# Mutating a minibinder against a halobacterial universal stress protein

The target is a universal stress protein from Halobacteria, or possibly one domain of it, and the binder is an 80-residue miniprotein. All structures are computed, and each reported effect comes from scoring a modelled interface, not from measurement.

Target sequence: MAILVVVDDDEDIEGIEETITVAADLAEKYGEELIALNVVSQDEFLKEQQGKTSIADVKPEPIERYESEAADRAREIVGQIIDASTDVTYMGRVADPANGIVKTGRDVDARFIVIGARRQSPIGKAIFGSTTQSVLLSADRPVLTVMEE

Starting binder: LVIFIKNPDLGAFLYFDDGDDAEEYLKSFSKKVSSMSKDKLAELLKIFEDLEEVFPDRTMDKKTKKVFKKVKKILRKLLS

Computed backbone of the complex, before any changes:
Amino acid sequence: MAILVVVDDDEDIEGIEETITVAADLAEKYGEELIALNVVSQDEFLKEQQGKTSIADVKPEPIERYESEAADRAREIVGQIIDASTDVTYMGRVADPANGIVKTGRDVDARFIVIGARRQSPIGKAIFGSTTQSVLLSADRPVLTVMEE
Amino acid sequence: LVIFIKNPDLGAFLYFDDGDDAEEYLKSFSKKVSSMSKDKLAELLKIFEDLEEVFPDRTMDKKTKKVFKKVKKILRKLLS
């Protein structure tokens, strides 16, 4: 089994830091692999491919390169937050984000899917983004959602 | 610190916010778990124990610690 943490570079740094720290502590607690996943939106990927094919002499990049770049981005983000001595597996996917997260959680047999959330205001209740809400509704395994004010 | 846990078997979240009503949460939690099997209660208790151990003392505020303590007490009572 593994701990799957979702890394999105659109989140603010405090939310990302707490999410990754909790996931790393869970992986250590269970003696399990920590997997950091960055999902690139399939819609955004398709728009970029259409833009490139509309420009003469520009060939579209293969999906595997986008997934490799997404994994590299996850490595960059996590490396700013946790110690280099922590062993982390980095994964990138081009998918619908919620479906990609849930499928990856199944593929790696995740004990927890760890994902961040945002608040709308300091006094409001937790507000989930559309991806986090969709994961909470569709996941077949425990989802831990973390945020800090 | 705000924490949500969805468990496929429960459909329930653990949720706590420093502006939230902890007593209302605990009432709802107690109702949801009162009919659970002992195996599922034990699994849920282990999840709370593991999460409490994982969270650093500095980031788990006093209100959240109190809710975790009461949740564990409810679960242990049902398991006894």
């Amino acid at each position: 089994m593994a701990i799957l943490v979702v890394v999105d570079d659109d989140e603010d740094i405090e939310g990302i830091e707490e999410t990754i720290t909790v996931a790393a502590d869970l992986a250590e607690k269970y003696g399990e692999e920590l997997i950091a996943l960055n999902v690139v939106s399939q819609d955004e990927f398709l728009k970029e491919q259409q833009g490139k094919t509309s420009i003469a002499d520009v060939k579209p990049e293969p999906i595997e390169r986008y997934e490799s770049e997404a994994a590299d981005r996850a490595r960059e983000i996590v490396g700013q937050i946790i110690d280099a001595s922590t062993d982390v597996t980095y994964m990138g996917r081009v998918a619908d984000p919620a479906n990609g997260i849930v499928k990856t959680g199944r593929d790696v047999d995740a004990r927890f899917i760890v994902i961040g959330a945002r608040r709308q205001s300091p006094i409001g209740k937790a507000i989930f983004g559309s991806t986090t809400q969709s994961v909470l509704l569709s996941a077949d395994r425990p989802v831990l959602t973390v945020m800090e004010e | 610190l705000v924490i949500f846990i969805k468990n496929p078997d429960l459909g329930a979240f653990l949720y706590f916010d420093d502006g939230d009503d902890a007593e209302e949460y605990l009432k709802s939690f107690s109702k949801k778990v009162s009919s659970m099997s002992k195996d599922k209660l034990a699994e849920l208790l282990k999840i709370f124990e593991d999460l409490e151990e994982v969270f650093p003392d500095r980031t788990m505020d006093k209100k959240t610690k109190k809710v975790f303590k009461k949740v564990k007490k409810i679960l242990r009572k049902l398991l006894s």

The binder's first strand pairs with a target strand, with Val2, Phe4 and Lys6 making backbone hydrogen bonds to target Met147, Thr145 and Val143. Binder Pro8 rests against the target loop from Asp140 to Pro142. On the binder's second helix, Leu51 touches target Leu144, while Asp50, Glu53 and Val54 meet the target helix bearing Lys29. Mutations always refer to the binder, and each variant is compared with the current lead, initially this design.

1. Leu51Tyr reduces predicted binding. Leucine on the second helix lay against target Leu144, whereas the tyrosine variant cannot be placed reliably. A large ring with a polar hydroxyl probably suits this nonpolar spot poorly.

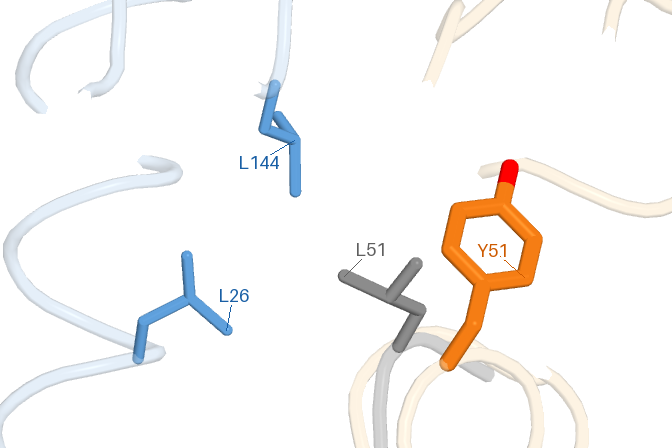
Leu51Tyr beside target Leu26 and Leu144, with the old side chain gray, the new one orange and target residues blue. Dashes in these pictures mark polar contacts in a single prediction; the text follows the consensus of the predictions, so the two can differ.

2. With Leu1Ile/Ile5Leu/Asp17Glu/Asp50Ala, predicted binding is essentially unchanged. Residue 1 moves from target Glu18 to Val146 and Met147, Leu5 reaches target Phe112, and residue 17 gives up its salt bridge to target Arg119. Ala50 still touches target Tyr30 but cannot make aspartate's hydrogen bond to it or salt bridge to Lys29. Gains and losses may cancel.

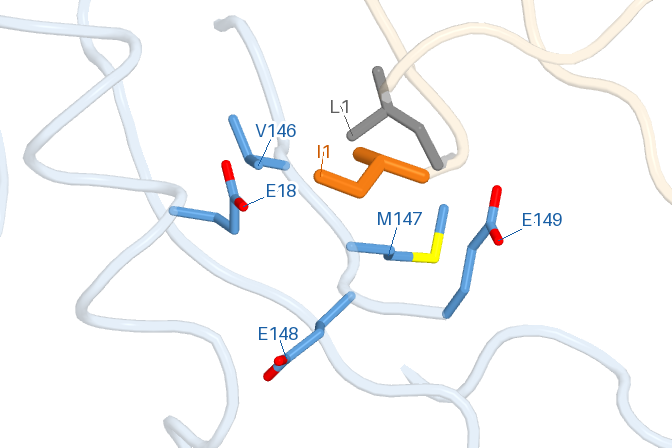
Leu1Ile with target Glu18 and Val146 through Glu149.

3. Val2Lys/Ile3Val/Asp17Ala also leaves predicted binding about unchanged. Lys2 keeps the strand pairing and adds a hydrogen bond to target Gln120, and the smaller Val3 still reaches target Leu144. Ala17 loses the salt bridge to target Arg119, which again appears dispensable.

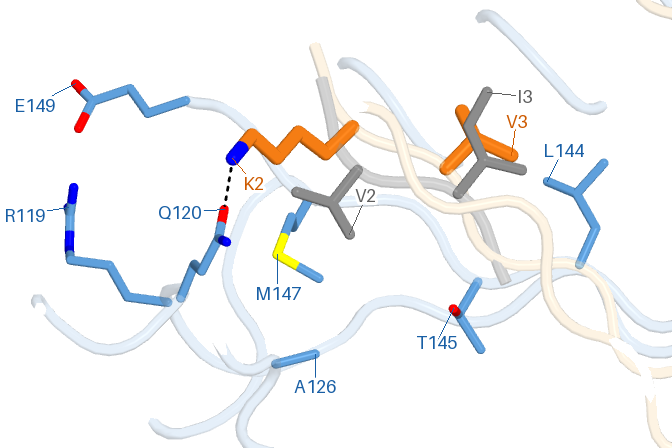
Val2Lys/Ile3Val near target Arg119, Gln120, Leu144 and Met147.

4. Predicted binding is reduced by Val2Ile/Ile3Leu/Val54Ser/Phe55Pro, and no dependable pose emerges. Val54 had contacted target Asp25, Leu26 and Lys29, and Phe55 target Val22. Serine offers less nonpolar surface and proline may distort the helix end, although the two strand mutations could also contribute.

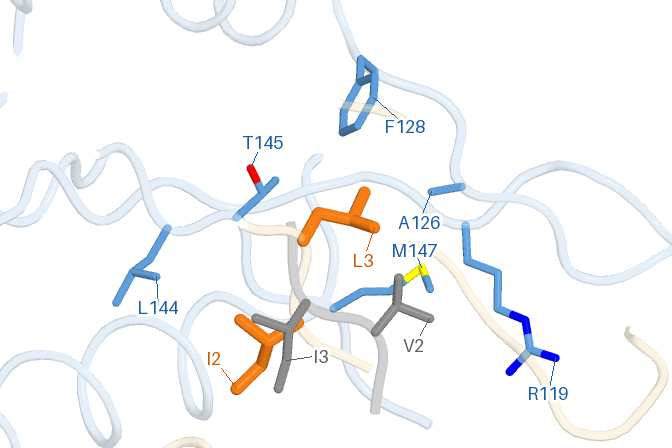
Val2Ile/Ile3Leu near target Phe128, Leu144, Thr145 and Met147.

5. Ile5Trp/Asp50Gln/Glu53Gln reduces predicted binding and leaves the placement uncertain. Both acids that paired with target Lys29 become neutral, while a bulky ring replaces a strand residue that only grazed target Val143 and Leu144. Lost charge, crowding or both could be responsible.

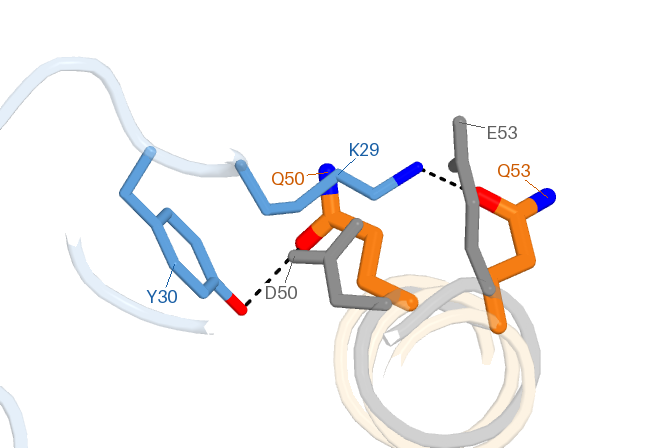
Asp50Gln/Glu53Gln with target Lys29 and Tyr30.

6. Val2His/Phe4Ile/Lys6Thr/Asn7His improves predicted binding. The backbone pairing survives, and His2 adds hydrogen bonds to target Arg119 and Glu149, which valine's side chain cannot form. Ile4 retains target Phe128 and gains Met147, Thr6 stays against target Leu136, and His7 newly meets target Pro142. Isoleucine and threonine also favor strands, which may help, though no mutation can be credited alone. Binder Phe55 loses touch with target Val22. This variant becomes the current lead.

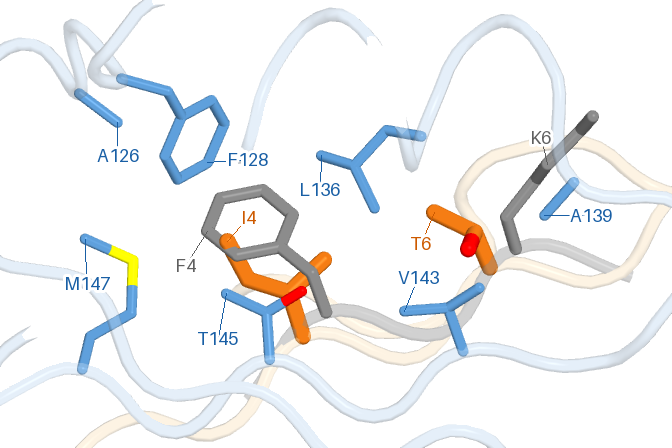
Phe4Ile/Lys6Thr near target Phe128, Leu136, Val143, Thr145 and Met147.

7. With Ile47Met/Phe55Leu/Arg58His, predicted binding is improved again. On the second helix, flexible Met47 keeps isoleucine's contact with target Phe112 and extends to Pro142. In the following loop, Leu55 brushes target Val22, and His58 hydrogen-bonds to target Glu18 where arginine made a salt bridge. Broader nonpolar contact is a plausible reason, and all three mutations are carried forward.

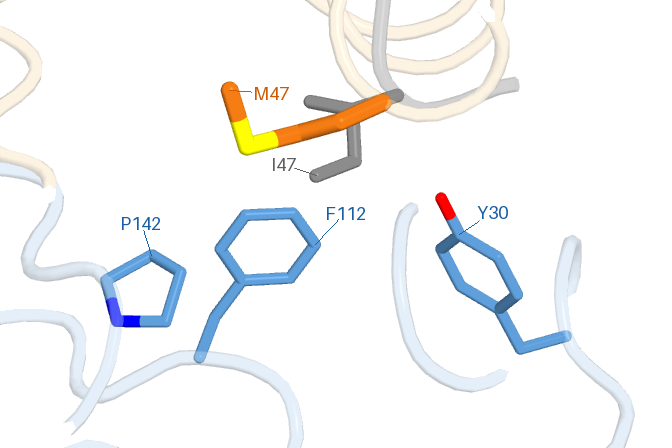
Ile47Met with target Tyr30, Phe112 and Pro142.

8. Ile3Lys/Val54Ser/His58Leu/Thr59His sharply reduces predicted binding, with no trustworthy pose. Lysine brings a charge to where Ile3 lay against nonpolar target Val22 and Val146. Ser54 shrinks a side chain facing the target helix, and Leu58 cannot hydrogen-bond to target Glu18. Any of these might be costly.

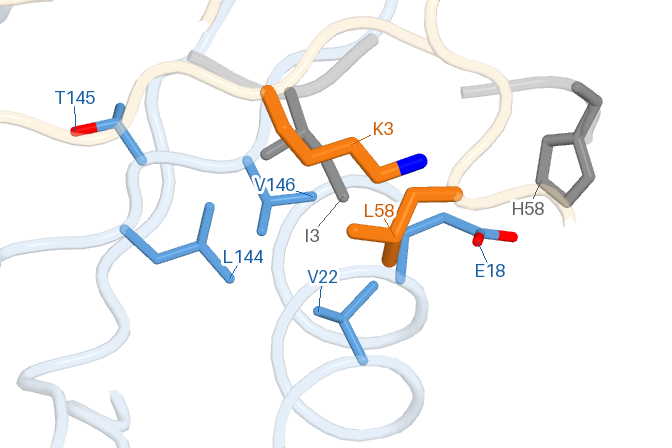
Ile3Lys/His58Leu near target Glu18, Val22, Leu144 and Val146.

9. Predicted binding is also greatly reduced for Ile4Leu/Lys46Val/Leu51Lys/Leu55Ala, which finds no convincing placement. Leu51 sat against target Phe112 and Leu144, so a charge there is a likely culprit. Residues 46 and 55 made only marginal contact, but altering Ile4, which met target Phe128 and Met147, could matter too.

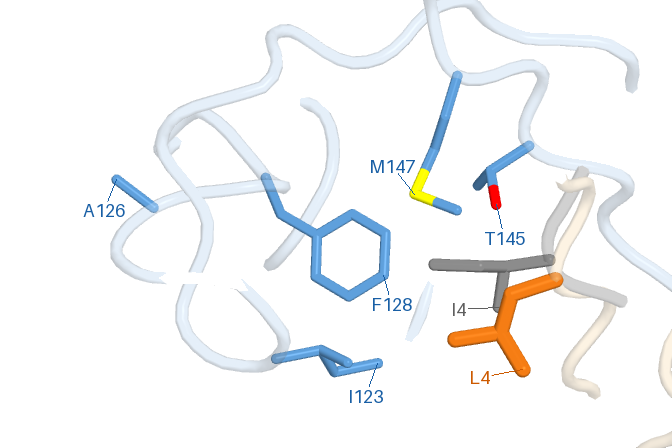
Ile4Leu near target Phe128, Thr145 and Met147.

10. Leu1Pro alone improves predicted binding. Proline keeps leucine's contact with target Glu18 but not Glu148, while binder Thr6 gains a hydrogen bond to the backbone of target Val143. The rigid ring may settle the start of the strand, though the contacts offer only a partial explanation. Pro1 joins the current lead.

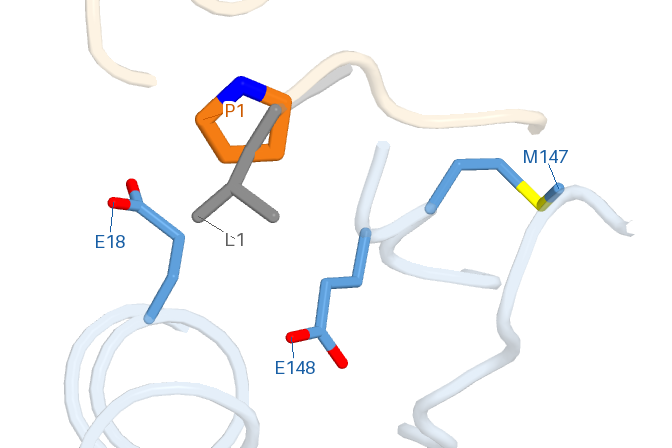
Leu1Pro with target Glu18, Met147 and Glu148.

11. His2Phe/Thr6Met/Met47Trp/Glu53Gln causes a large reduction in predicted binding. Phe2 and Trp47 keep their predecessors' contacts. Met6 loses threonine's extra hydrogen bond to target Val143, and Gln53 replaces the salt bridge to target Lys29 with a hydrogen bond. Weaker polar pairing may contribute, but these modest changes hardly explain so large a drop.

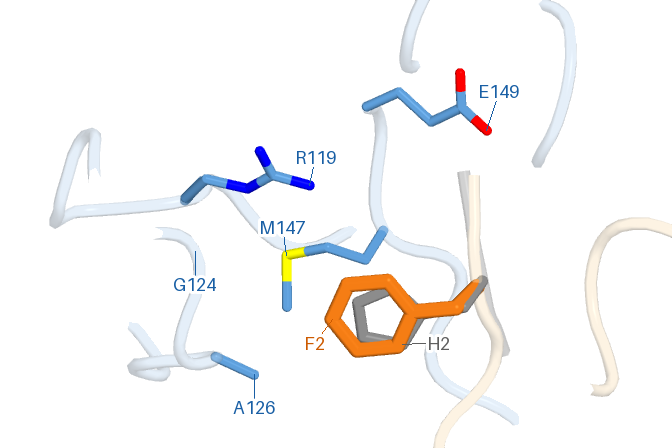
His2Phe near target Arg119, Met147 and Glu149.

12. Ile5Leu leaves predicted binding effectively unchanged. Either isomer rests on target Leu144, suggesting that a medium nonpolar side chain suffices. Binder Thr6 loses its extra hydrogen bond and Met47 its contact with target Pro142, at no evident cost. The current lead keeps Ile5.

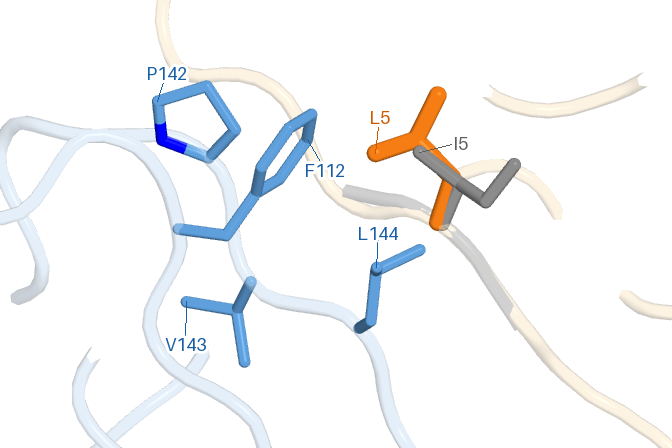
Ile5Leu with target Phe112, Pro142, Val143 and Leu144.

13. For Ile4Val/Tyr15Leu/Asp17Ala/Pro56Ser, predicted binding is about unchanged. Val4 preserves the backbone pairing but falls short of target Phe128 and Met147, and Leu15 drops tyrosine's hydrogen bond to target Arg119. Binder Leu55 and His58 gain contact with target Val22, perhaps compensating.

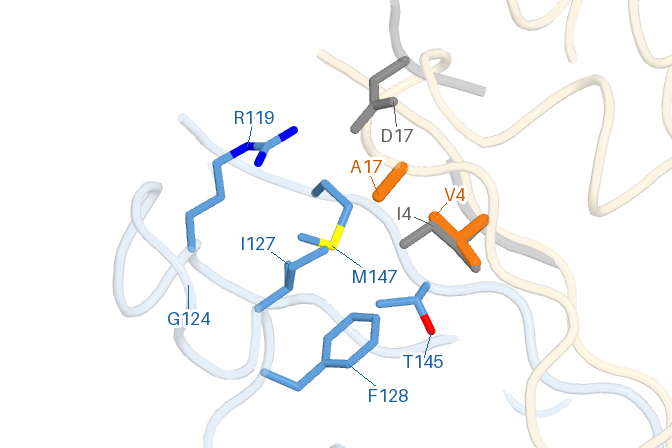
Ile4Val/Asp17Ala near target Arg119, Phe128, Thr145 and Met147.

14. Pro1Met/Leu51Ile/Pro56Ile/His58Gln reduces predicted binding. Met1 adds target Val22 and Val146 to its contacts, Ile51 keeps leucine's partners, and residue 58 switches its hydrogen bond from target Glu18 to Asp25. Binder Ile5 loses target Leu144. Removing two rigid prolines, or placing a beta-branched residue in the helix, may outweigh the added contacts.

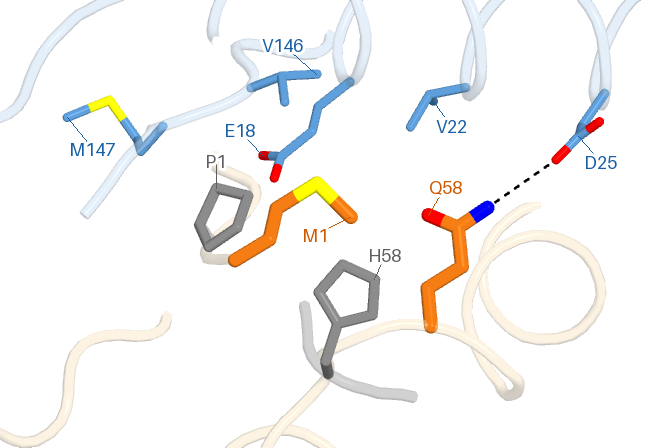
Pro1Met/His58Gln near target Glu18, Val22, Asp25 and Val146.

15. Predicted binding is strongly reduced with Tyr15Trp/Leu51Phe/Leu55Val. Trp15 trades a hydrogen bond to target Arg119 for contact with Ala126 and Phe128, while Val55 remains peripheral. Phe51 keeps target Phe112 and Leu144 and also reaches Leu26. Given the Leu51Tyr result, the ring may be too bulky, though it is not isolated here.

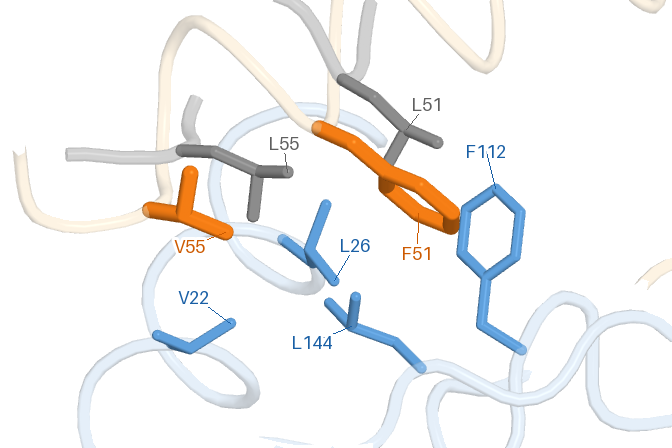
Leu51Phe/Leu55Val with target Val22, Leu26, Phe112 and Leu144.

16. Lys40Arg leaves predicted binding virtually unchanged. This second-helix position keeps its positive charge, and neither side chain makes lasting contact with the target. The mutation is not retained.

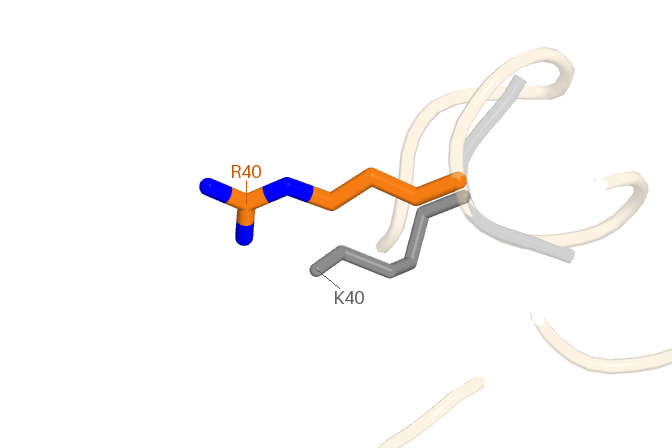
Lys40Arg, with no target residue close enough to be drawn.

17. His2Phe/Ile5Glu/Pro8Asp/Glu53Asp greatly reduces predicted binding. The binder shifts, and residues 2, 5 and 8 all disengage, although Asp53 still forms a salt bridge with target Lys29. Glu5 brings a charge to a position that faced target Leu144, and Asp8 puts an acid where proline met target Asp140. Either mismatch could dislodge the strand.

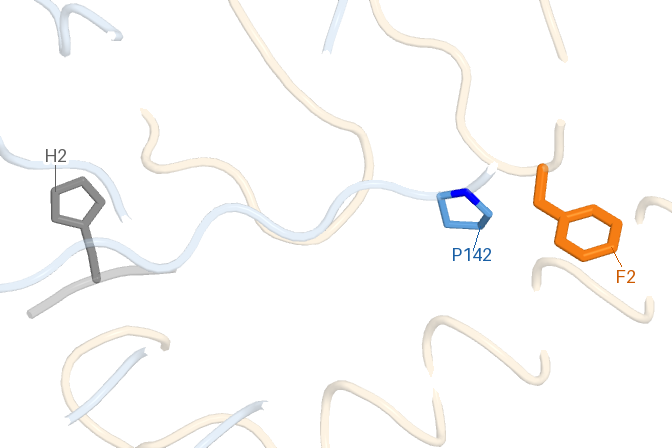
His2Phe and target Pro142, with the old binder laid onto the new pose.

18. Ile3Val/His7Tyr/Pro8Gly likewise brings a large reduction in predicted binding. Val3 exchanges target Val22 for Leu144, and Tyr7 adds target Arg141. Gly8 loses all of proline's contacts with target Asp140, Arg141 and Pro142. Since Ile3Val was tolerated in variant 3, suspicion falls on positions 7 and 8, especially the flexible glycine.

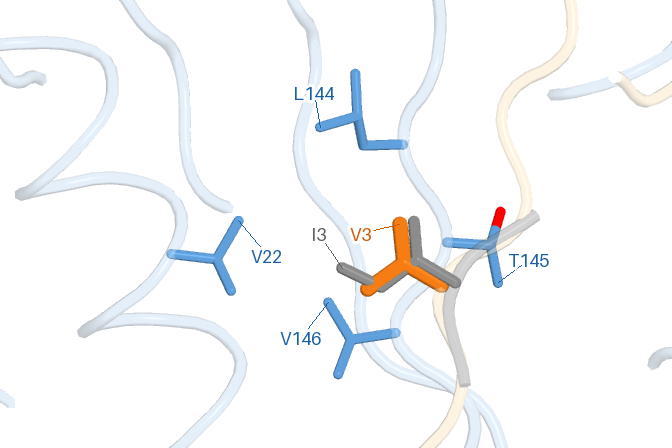
Ile3Val with target Val22, Leu144, Thr145 and Val146.

19. With Ile5Leu/Glu24Arg/Asp61Ser, predicted binding is improved. Leu5 rests on target Leu144 as isoleucine did, and neither position 24, in the first helix, nor position 61, in a loop, engages the target. The contacts do not explain the gain. Ile5Leu alone was neutral, so one possibility is that a less negative binder better suits this acidic target. All three mutations are kept.

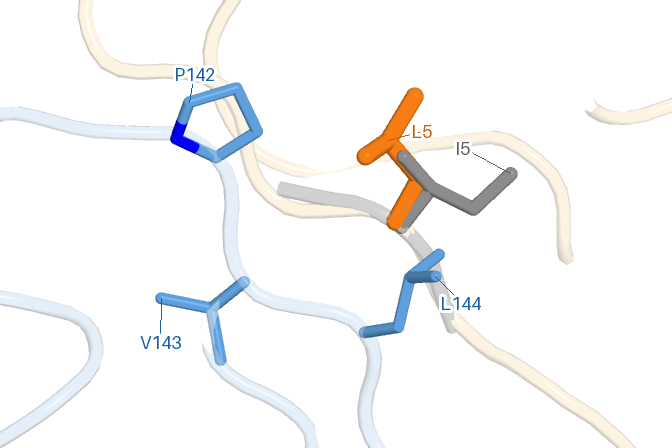
Ile5Leu with target Pro142, Val143 and Leu144.

The best design overall is variant 19, which includes the mutations from variants 6, 7 and 10. Its interface is modelled with confidence, and its predicted binding is greatly improved over the start.

Final binder: PHIILTHPDLGAFLYFDDGDDAERYLKSFSKKVSSMSKDKLAELLKMFEDLEEVLPDHTMSKKTKKVFKKVKKILRKLLS

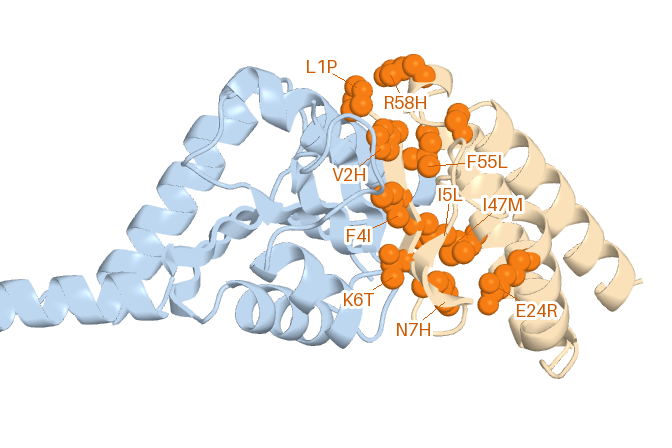
The whole final complex, with the target pale blue, the binder pale orange and side chains that differ from the start as orange spheres.

The predictions favor a binder strand paired with target Val143, Thr145 and Met147, with proline at positions 1 and 8. Along it they favor a hydrogen-bonding side chain such as histidine at 2, medium aliphatic residues at 3, 4 and 5, threonine at 6 and histidine at 7. On the binder's second helix, Met47 and Leu51 cover the nonpolar patch at target Phe112 and Leu144, Val54 meets target Leu26, and acids at 50 and 53 complement target Lys29, although Asp50 proved replaceable in one combination. Beyond the helix, His58 supplies a hydrogen bond to target Glu18.

The predictions argue against aromatic rings at binder position 51, charges at 3, 5 or 51, serine at 54, and replacing Pro8 or Glu53. Only Leu51Tyr was tested alone, so the other warnings are inferences from combined mutations.